# A nanobody against the RCK domain of YugO, side chain by side chain

Let's begin with the surface our nanobody covers: largely hydrophobic strands, flanked by helices that mix leucines and alanines with charged residues. It belongs to the RCK N-terminal domain of YugO, a putative potassium channel protein from Bacillus subtilis.

Here is the target: RDHIILIGWNEKTNRLLKDLQLAAPSKTVVLIDESLTEGPLIENVHFIRGHAADDGTLKRANITEAESVMITADQYKSETDADMLSVLTLLSVKGLNPLAYCIVEILTDRFVTNAERAGANQIIG

And here is the starting nanobody: DVQLVESGGGLVQPGGSLRLSCAASGRLLSRYDIGWFRQAPGKEREFIGAISWVYGTAYYALSEKGRFTISRDNSKNTLYLQMNSLRPEDTAVYYCAAFFILLPPDKSVAYWGQGTLVTVSS

Structure prediction before any mutation:
């Protein structure tokens, strides 16, 4: 299916999604967020409410056919806890689709190596 | 439209340094990450690093060994690649590119510059 999975609804993913819609409006995006009750009403954007490290949530997002996955830091956690969750999520994603291109937001230097070893293709922060 | 023009390439000895510039312009410039790729003879284009539009910070290919630094002069819409401790294997055409972080770099470039040649040789 070659869709993008976006994990976390926040200011950054909102901006990225708007920019993608202008440049590649036919690209399908699956947005995963644990706390948001309704997804944005945007063409070719599908919303799944769930915990992104959960295999069931990732399978509902069709993780095995995803081209890329972007994992953003949970804005409601401390930087350390957010980075720990991001690395756990990355492990779950790579466990289900080792070939997915994974971009991971990491907020502290402490967890950069963990994200690399877990299989991140690109780290930002 | 985005237009990207590289400059600063040339011949440099091993161990030397060189700074490349990318003059960026265009109406849609603020919607892209702007970054550097290179292509050595007989090899595929290789991502080096970029400035993230959304985060405002530089990020680098995980294979990058820390000899290269990317910076931006927002007042001039100019992106820089500072290359230190150059080696013959760094010989390549260096490209400025505008692309989206959400896709693999080799599939996401919307605009390429024309390239500037860097030769590292004694």
């Amino acid at each position: 299916r070659d869709h993008i999975i976006l994990i976390g609804w926040n200011e950054k993913t909102n901006r990225l999604l708007k920019d993608l819609q202008l440049a590649a409006p036919s690209k399908t995006v699956v947005l995963i967020d644990e706390s948001l009750t309704e997804g944005p009403l945007i063409e070719n954007v599908h919303f799944i409410r769930g915990h992104a490290a959960d295999d069931g949530t990732l399978k509902r997002a069709n993780i095995t056919e995803a081209e890329s996955v972007m994992i953003t830091a949970d804005q409601y956690k401390s930087e350390t806890d957010a980075d720990m969750l991001s690395v756990l999520t990355l492990l779950s994603v790579k466990g289900l689709n080792p070939l997915a291109y994974c971009i991971v937001e990491i907020l502290t230097d402490r967890f950069v190596t963990n994200a690399e070893r877990a299989g991140a293709n690109q780290i930002i922060g | 439209d985005v237009q990207l023009v590289e400059s600063g390439g040339g011949l440099v000895q091993p161990g030397g340094s060189l700074r490349l510039s990318c003059a960026a312009s265009g109406r849609l410039l603020s919607r892209y990450d702007i970054g550097w790729f290179r292509q050595a003879p007989g090899k595929e284009r290789e991502f080096i690093g970029a400035i993230s539009w959304v985060y405002g910070t530089a990020y680098y290919a995980l294979s990058e060994k820390g000899r290269f630094t990317i910076s931006r002069d927002n007042s001039k819409n100019t992106l820089y690649l500072q290359m230190n401790s150059l080696r013959p294997e760094d010989t390549a055409v260096y490209y400025c590119a505008a692309f989206f972080i959400l896709l693999p770099p080799d599939k996401s470039v919307a605009y390429w510059g024309q390239g500037t040649l860097v030769t590292v040789s004694s």

Numbering runs sequentially along each chain, without an antibody scheme. All structures and effects on binding are computed predictions, and none has been tested experimentally. We build each candidate on the best design so far, the parent sequence, and compare the two.

## P104V

We start in CDR3, where P104 rests against target E67 and Y101. With valine there, the candidate ranks about the same, and we keep proline. Valine holds on to Y101 but loses E67, so the proline ring seems dispensable.

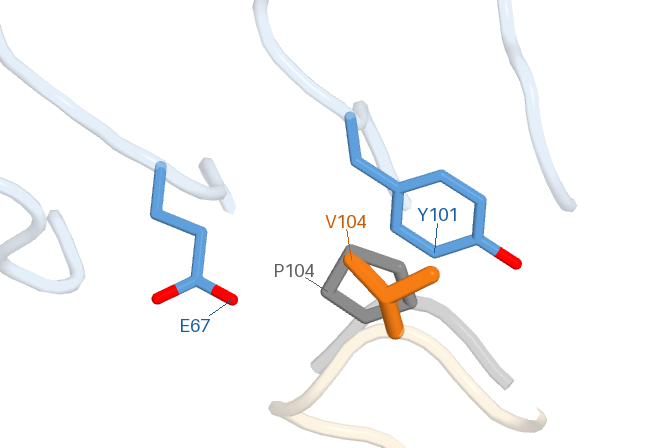
P104V beside target E67 and Y101, with the old side chain gray, the new one orange and target residues blue. The close-ups each come from a single predicted structure, whose polar contacts are dashed; a bond that most other predictions lack is treated as absent in the text.

## I34M + Y55F

In CDR1, I34 makes no lasting contact. In CDR2, Y55 touches target K12, M70 and I124 and hydrogen-bonds to E105. The pair leaves the ranking essentially unchanged and is set aside. M34 also stays off the target, while F55 loses the hydrogen bond but keeps the packing and adds target L16. The ring may matter more than its hydroxyl.

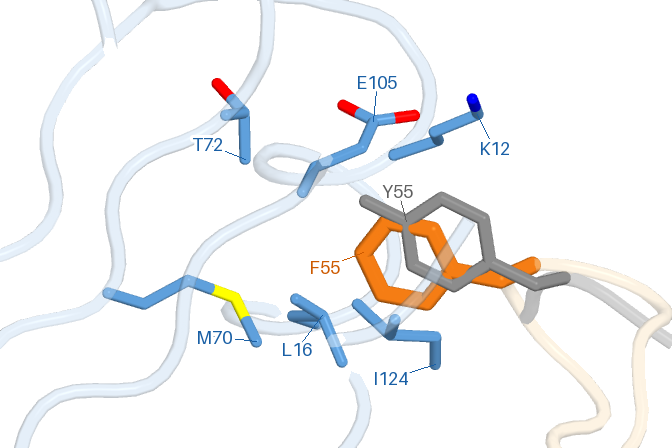
Y55F among target K12, L16, M70, T72, E105 and I124.

## Y59T

Further along CDR2, Y59 lies across target Q122 and I124. Threonine ranks worse, so tyrosine stays. T59 hydrogen-bonds to target Q122 and the backbone of I123, but the ring's packing is gone, as is the backbone hydrogen bond between binder Y60 and Q122. The new polar contacts apparently cannot replace a broad ring against this strand.

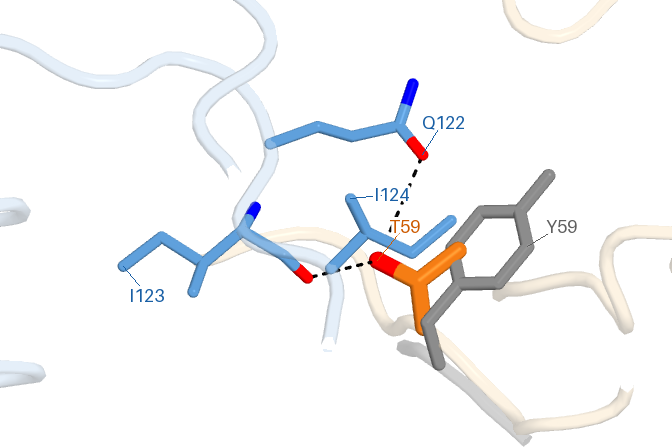
Y59T beside target Q122, I123 and I124.

## A110F

Now take A110 in CDR3, which has no steady contact with the target. Phenylalanine ranks slightly better and enters the parent sequence. Its ring reaches target A23 and A24, and binder Y32 also settles against A23. Covering this small nonpolar patch plausibly supplies the modest gain.

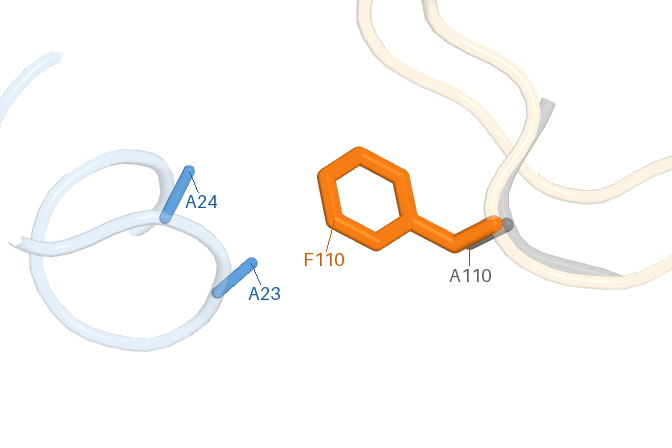
A110F beside target A23 and A24.

## Y59H + P104V

Here histidine replaces the tyrosine lying on target Q122 and I124, and valine replaces the proline on target E67 and Y101. The candidate ranks far worse and is dropped. H59 touches I124 and hydrogen-bonds to Q122, and V104 keeps both neighbors, but binder Y55 and Y60 lose their hydrogen bonds to the target. Since P104V alone is neutral on the earlier parent sequence, suspicion falls on histidine, though we cannot exclude a combined effect.

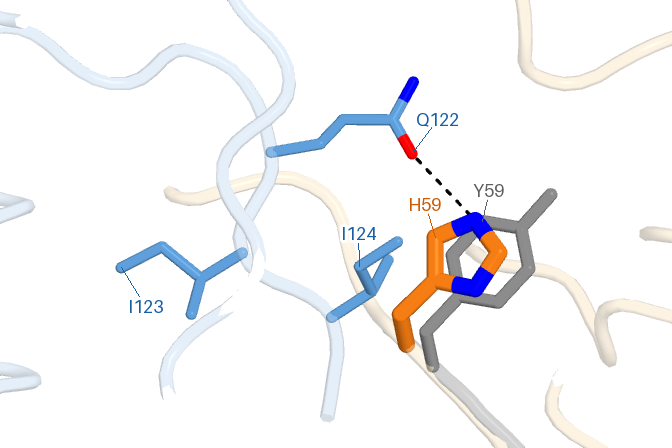
Y59H beside target Q122, I123 and I124.

## F100V

In CDR3, F100 leans on D19, L20 and A23 of a target helix. Shrinking it to valine makes little difference to the ranking, and the parent sequence stands. Valine only grazes L20 and A23, which suggests that the ring's contacts bring little net benefit.

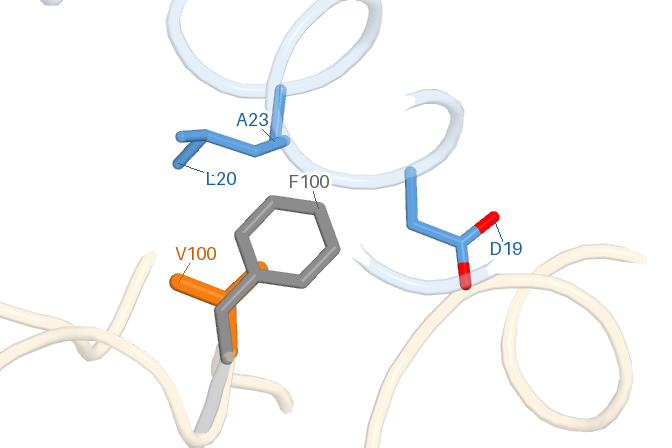
F100V beside target D19, L20 and A23.

## I101D

Next door, binder I101 sits on target I103 and I124. Aspartate ranks far worse, and we discard it. D101 retains only I124, and binder Y55 loses its hydrogen bond to target E105. The likely cost is drawing a charged group out of water and onto hydrophobic strands.

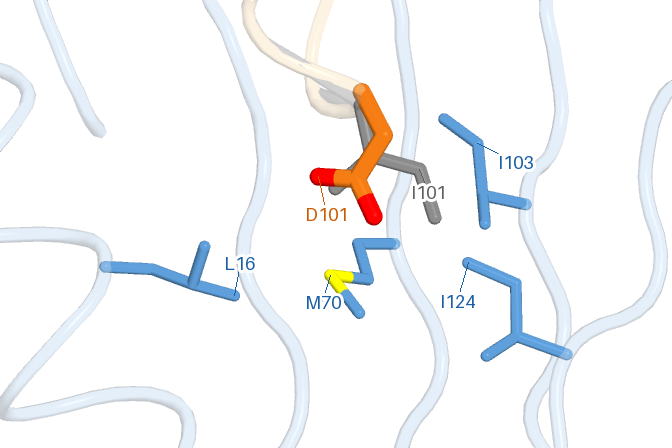
I101D among target L16, M70, I103 and I124.

## V54Q + L102W

V54 in CDR2 touches target K12 and L16. L102 in CDR3 nestles among target I4, L16, L20 and M70, with a backbone hydrogen bond to S68. Together these mutations rank far worse, and neither is kept. The predicted complex is too uncertain for us to read new contacts. Tryptophan may overfill the leucine's pocket, but we cannot separate its effect from glutamine's.

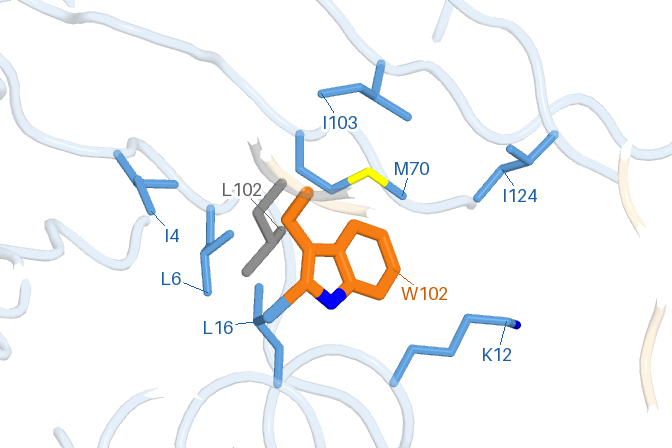
L102W with target I4, L6, K12, L16, M70, I103 and I124.

## R31T + W53S

R31 in CDR1 lies against target D19 and L22, while W53 in CDR2 just brushes D19. This candidate ranks better and becomes the parent sequence. T31 keeps the D19 contact, and S53 makes a backbone hydrogen bond to target R15. Smaller side chains may let the loops sit more comfortably on the helix, although neither mutation can take the credit alone.

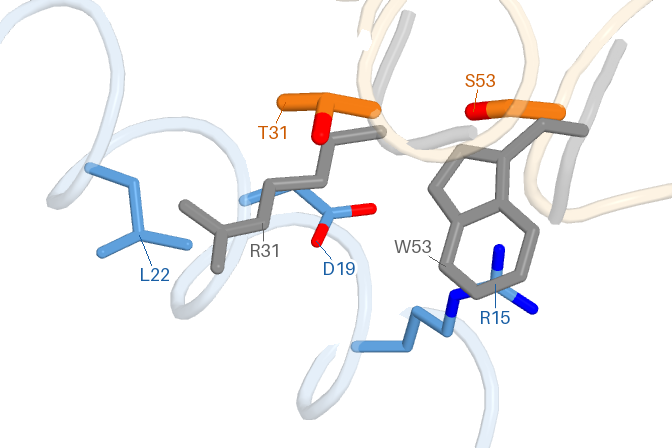
R31T + W53S beside target R15, D19 and L22.

## F110M

We return to binder F110, which covers target A23 and A24. Methionine ranks about level, so we keep phenylalanine. M110 makes only glancing contact with A23, and the contacts don't explain why that costs nothing evident. An aromatic ring does not appear essential here.

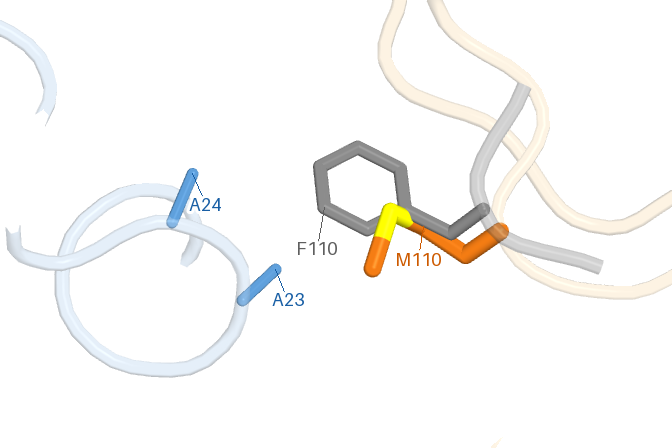
F110M beside target A23 and A24.

## T57S

T57 in CDR2 skims target I124 and G125. Serine leaves the ranking about where it is and is not adopted. It skims the same residues, so threonine's extra methyl group probably does little at this edge of the interface.

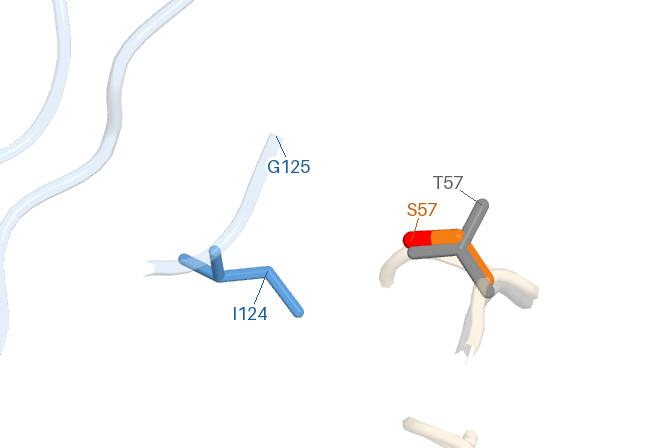
T57S beside target I124 and G125.

## V54K

Binder V54 now rests against target K12, R15 and L16. With lysine, the candidate ranks worse, and valine remains. K54 still touches R15 and L16 and forms a salt bridge with target D19, but binder S53 and Y55 lose their hydrogen bonds to the target. A long, positive side chain near K12 and R15 may disturb more than the salt bridge repays.

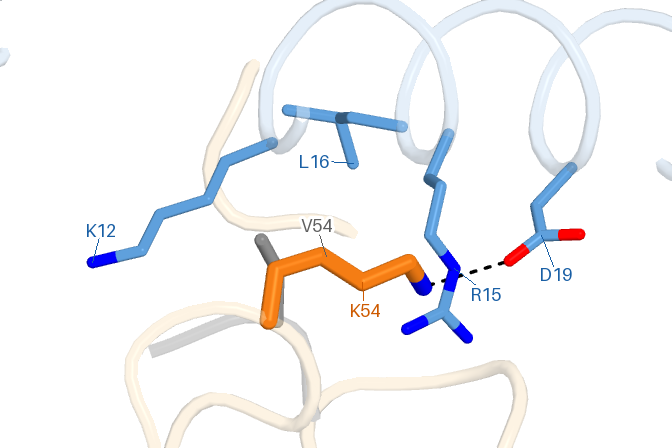
V54K among target K12, R15, L16 and D19.

## I101W

What about tryptophan in place of binder I101, on target I103 and I124? It ranks worse and is left behind. The ring keeps both contacts and reaches target L16 and M70, while binder Y55 loses touch with M70. The added bulk seems to compete with a neighbor for the same surface.

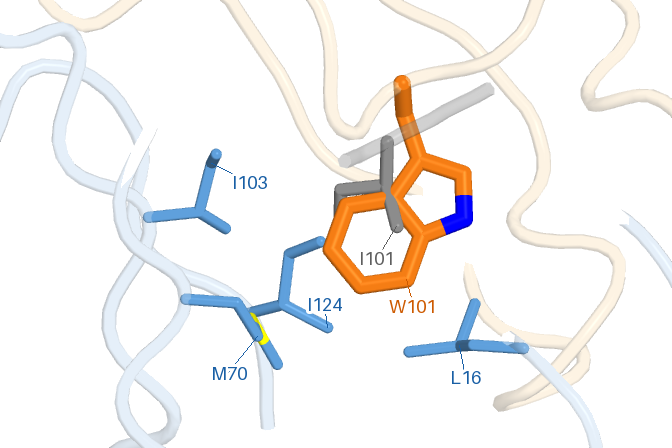
I101W among target L16, M70, I103 and I124.

## I101V

Now we change that same isoleucine, still on target I103 and I124, to valine. The two rank about equally, and isoleucine stays. V101 keeps I103 and trades I124 for target M70. Taken with aspartate and tryptophan, this points to a preference for a compact hydrophobic side chain.

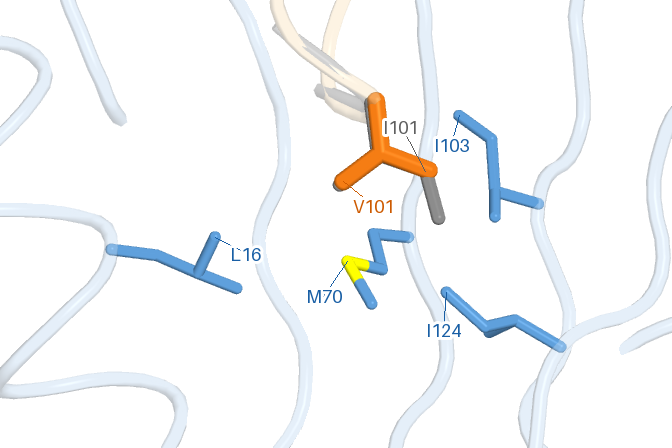
I101V among target L16, M70, I103 and I124.

## F100S

Binder F100 still leans on target D19, L20 and A23, and here it becomes serine. The candidate ranks slightly better, and we carry it forward. S100 hardly reaches L20, but binder L102 regains its contact with that residue, and binder T31 picks up target L22. Perhaps a small polar residue lets its neighbors settle. Valine's neutral result suggests that removing the ring is not the whole explanation.

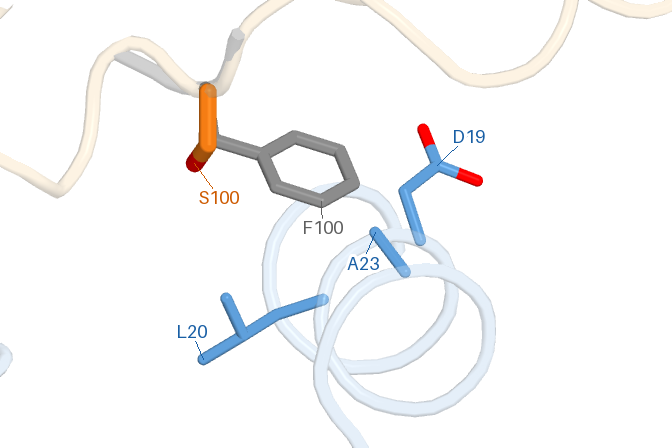
F100S beside target D19, L20 and A23.

## R31T + W53S + F100S + A110F

These mutations together give our best design, which ranks far better than the start and has a confidently predicted interface.

Here is its sequence: DVQLVESGGGLVQPGGSLRLSCAASGRLLSTYDIGWFRQAPGKEREFIGAISSVYGTAYYALSEKGRFTISRDNSKNTLYLQMNSLRPEDTAVYYCAAFSILLPPDKSVFYWGQGTLVTVSS

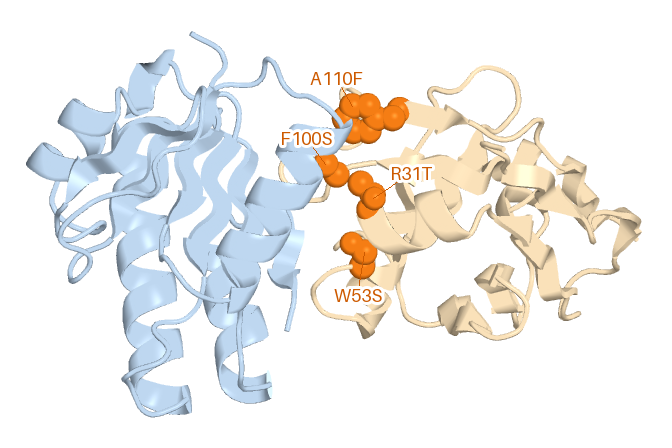
The whole final complex, with the target pale blue, the binder pale orange and the side chains that differ from the start as orange spheres.

So what does this target want from a binder? The predictions favor a hydrophobic center of moderate bulk: isoleucine or valine at binder position 101, over target I103, and leucine at 102, among target I4, L16, L20 and M70, though that leucine is never varied alone. In CDR2, they favor valine at 54 against the helix, an aromatic ring at 55 on target M70 and I124, and tyrosine at 59 along target Q122 and I124.

Around that center, they favor the smaller pair T31 and S53 on the binder and, slightly, serine at 100 and a large nonpolar side chain at 110. Positions 57 and 104 tolerate the modest changes we have seen.

They argue against aspartate or tryptophan at 101, lysine at 54, smaller polar residues at 59, and the combination V54Q + L102W. In these models, a new hydrogen bond, salt bridge or wider contact tends to be a poor trade when it unsettles the neighboring interactions.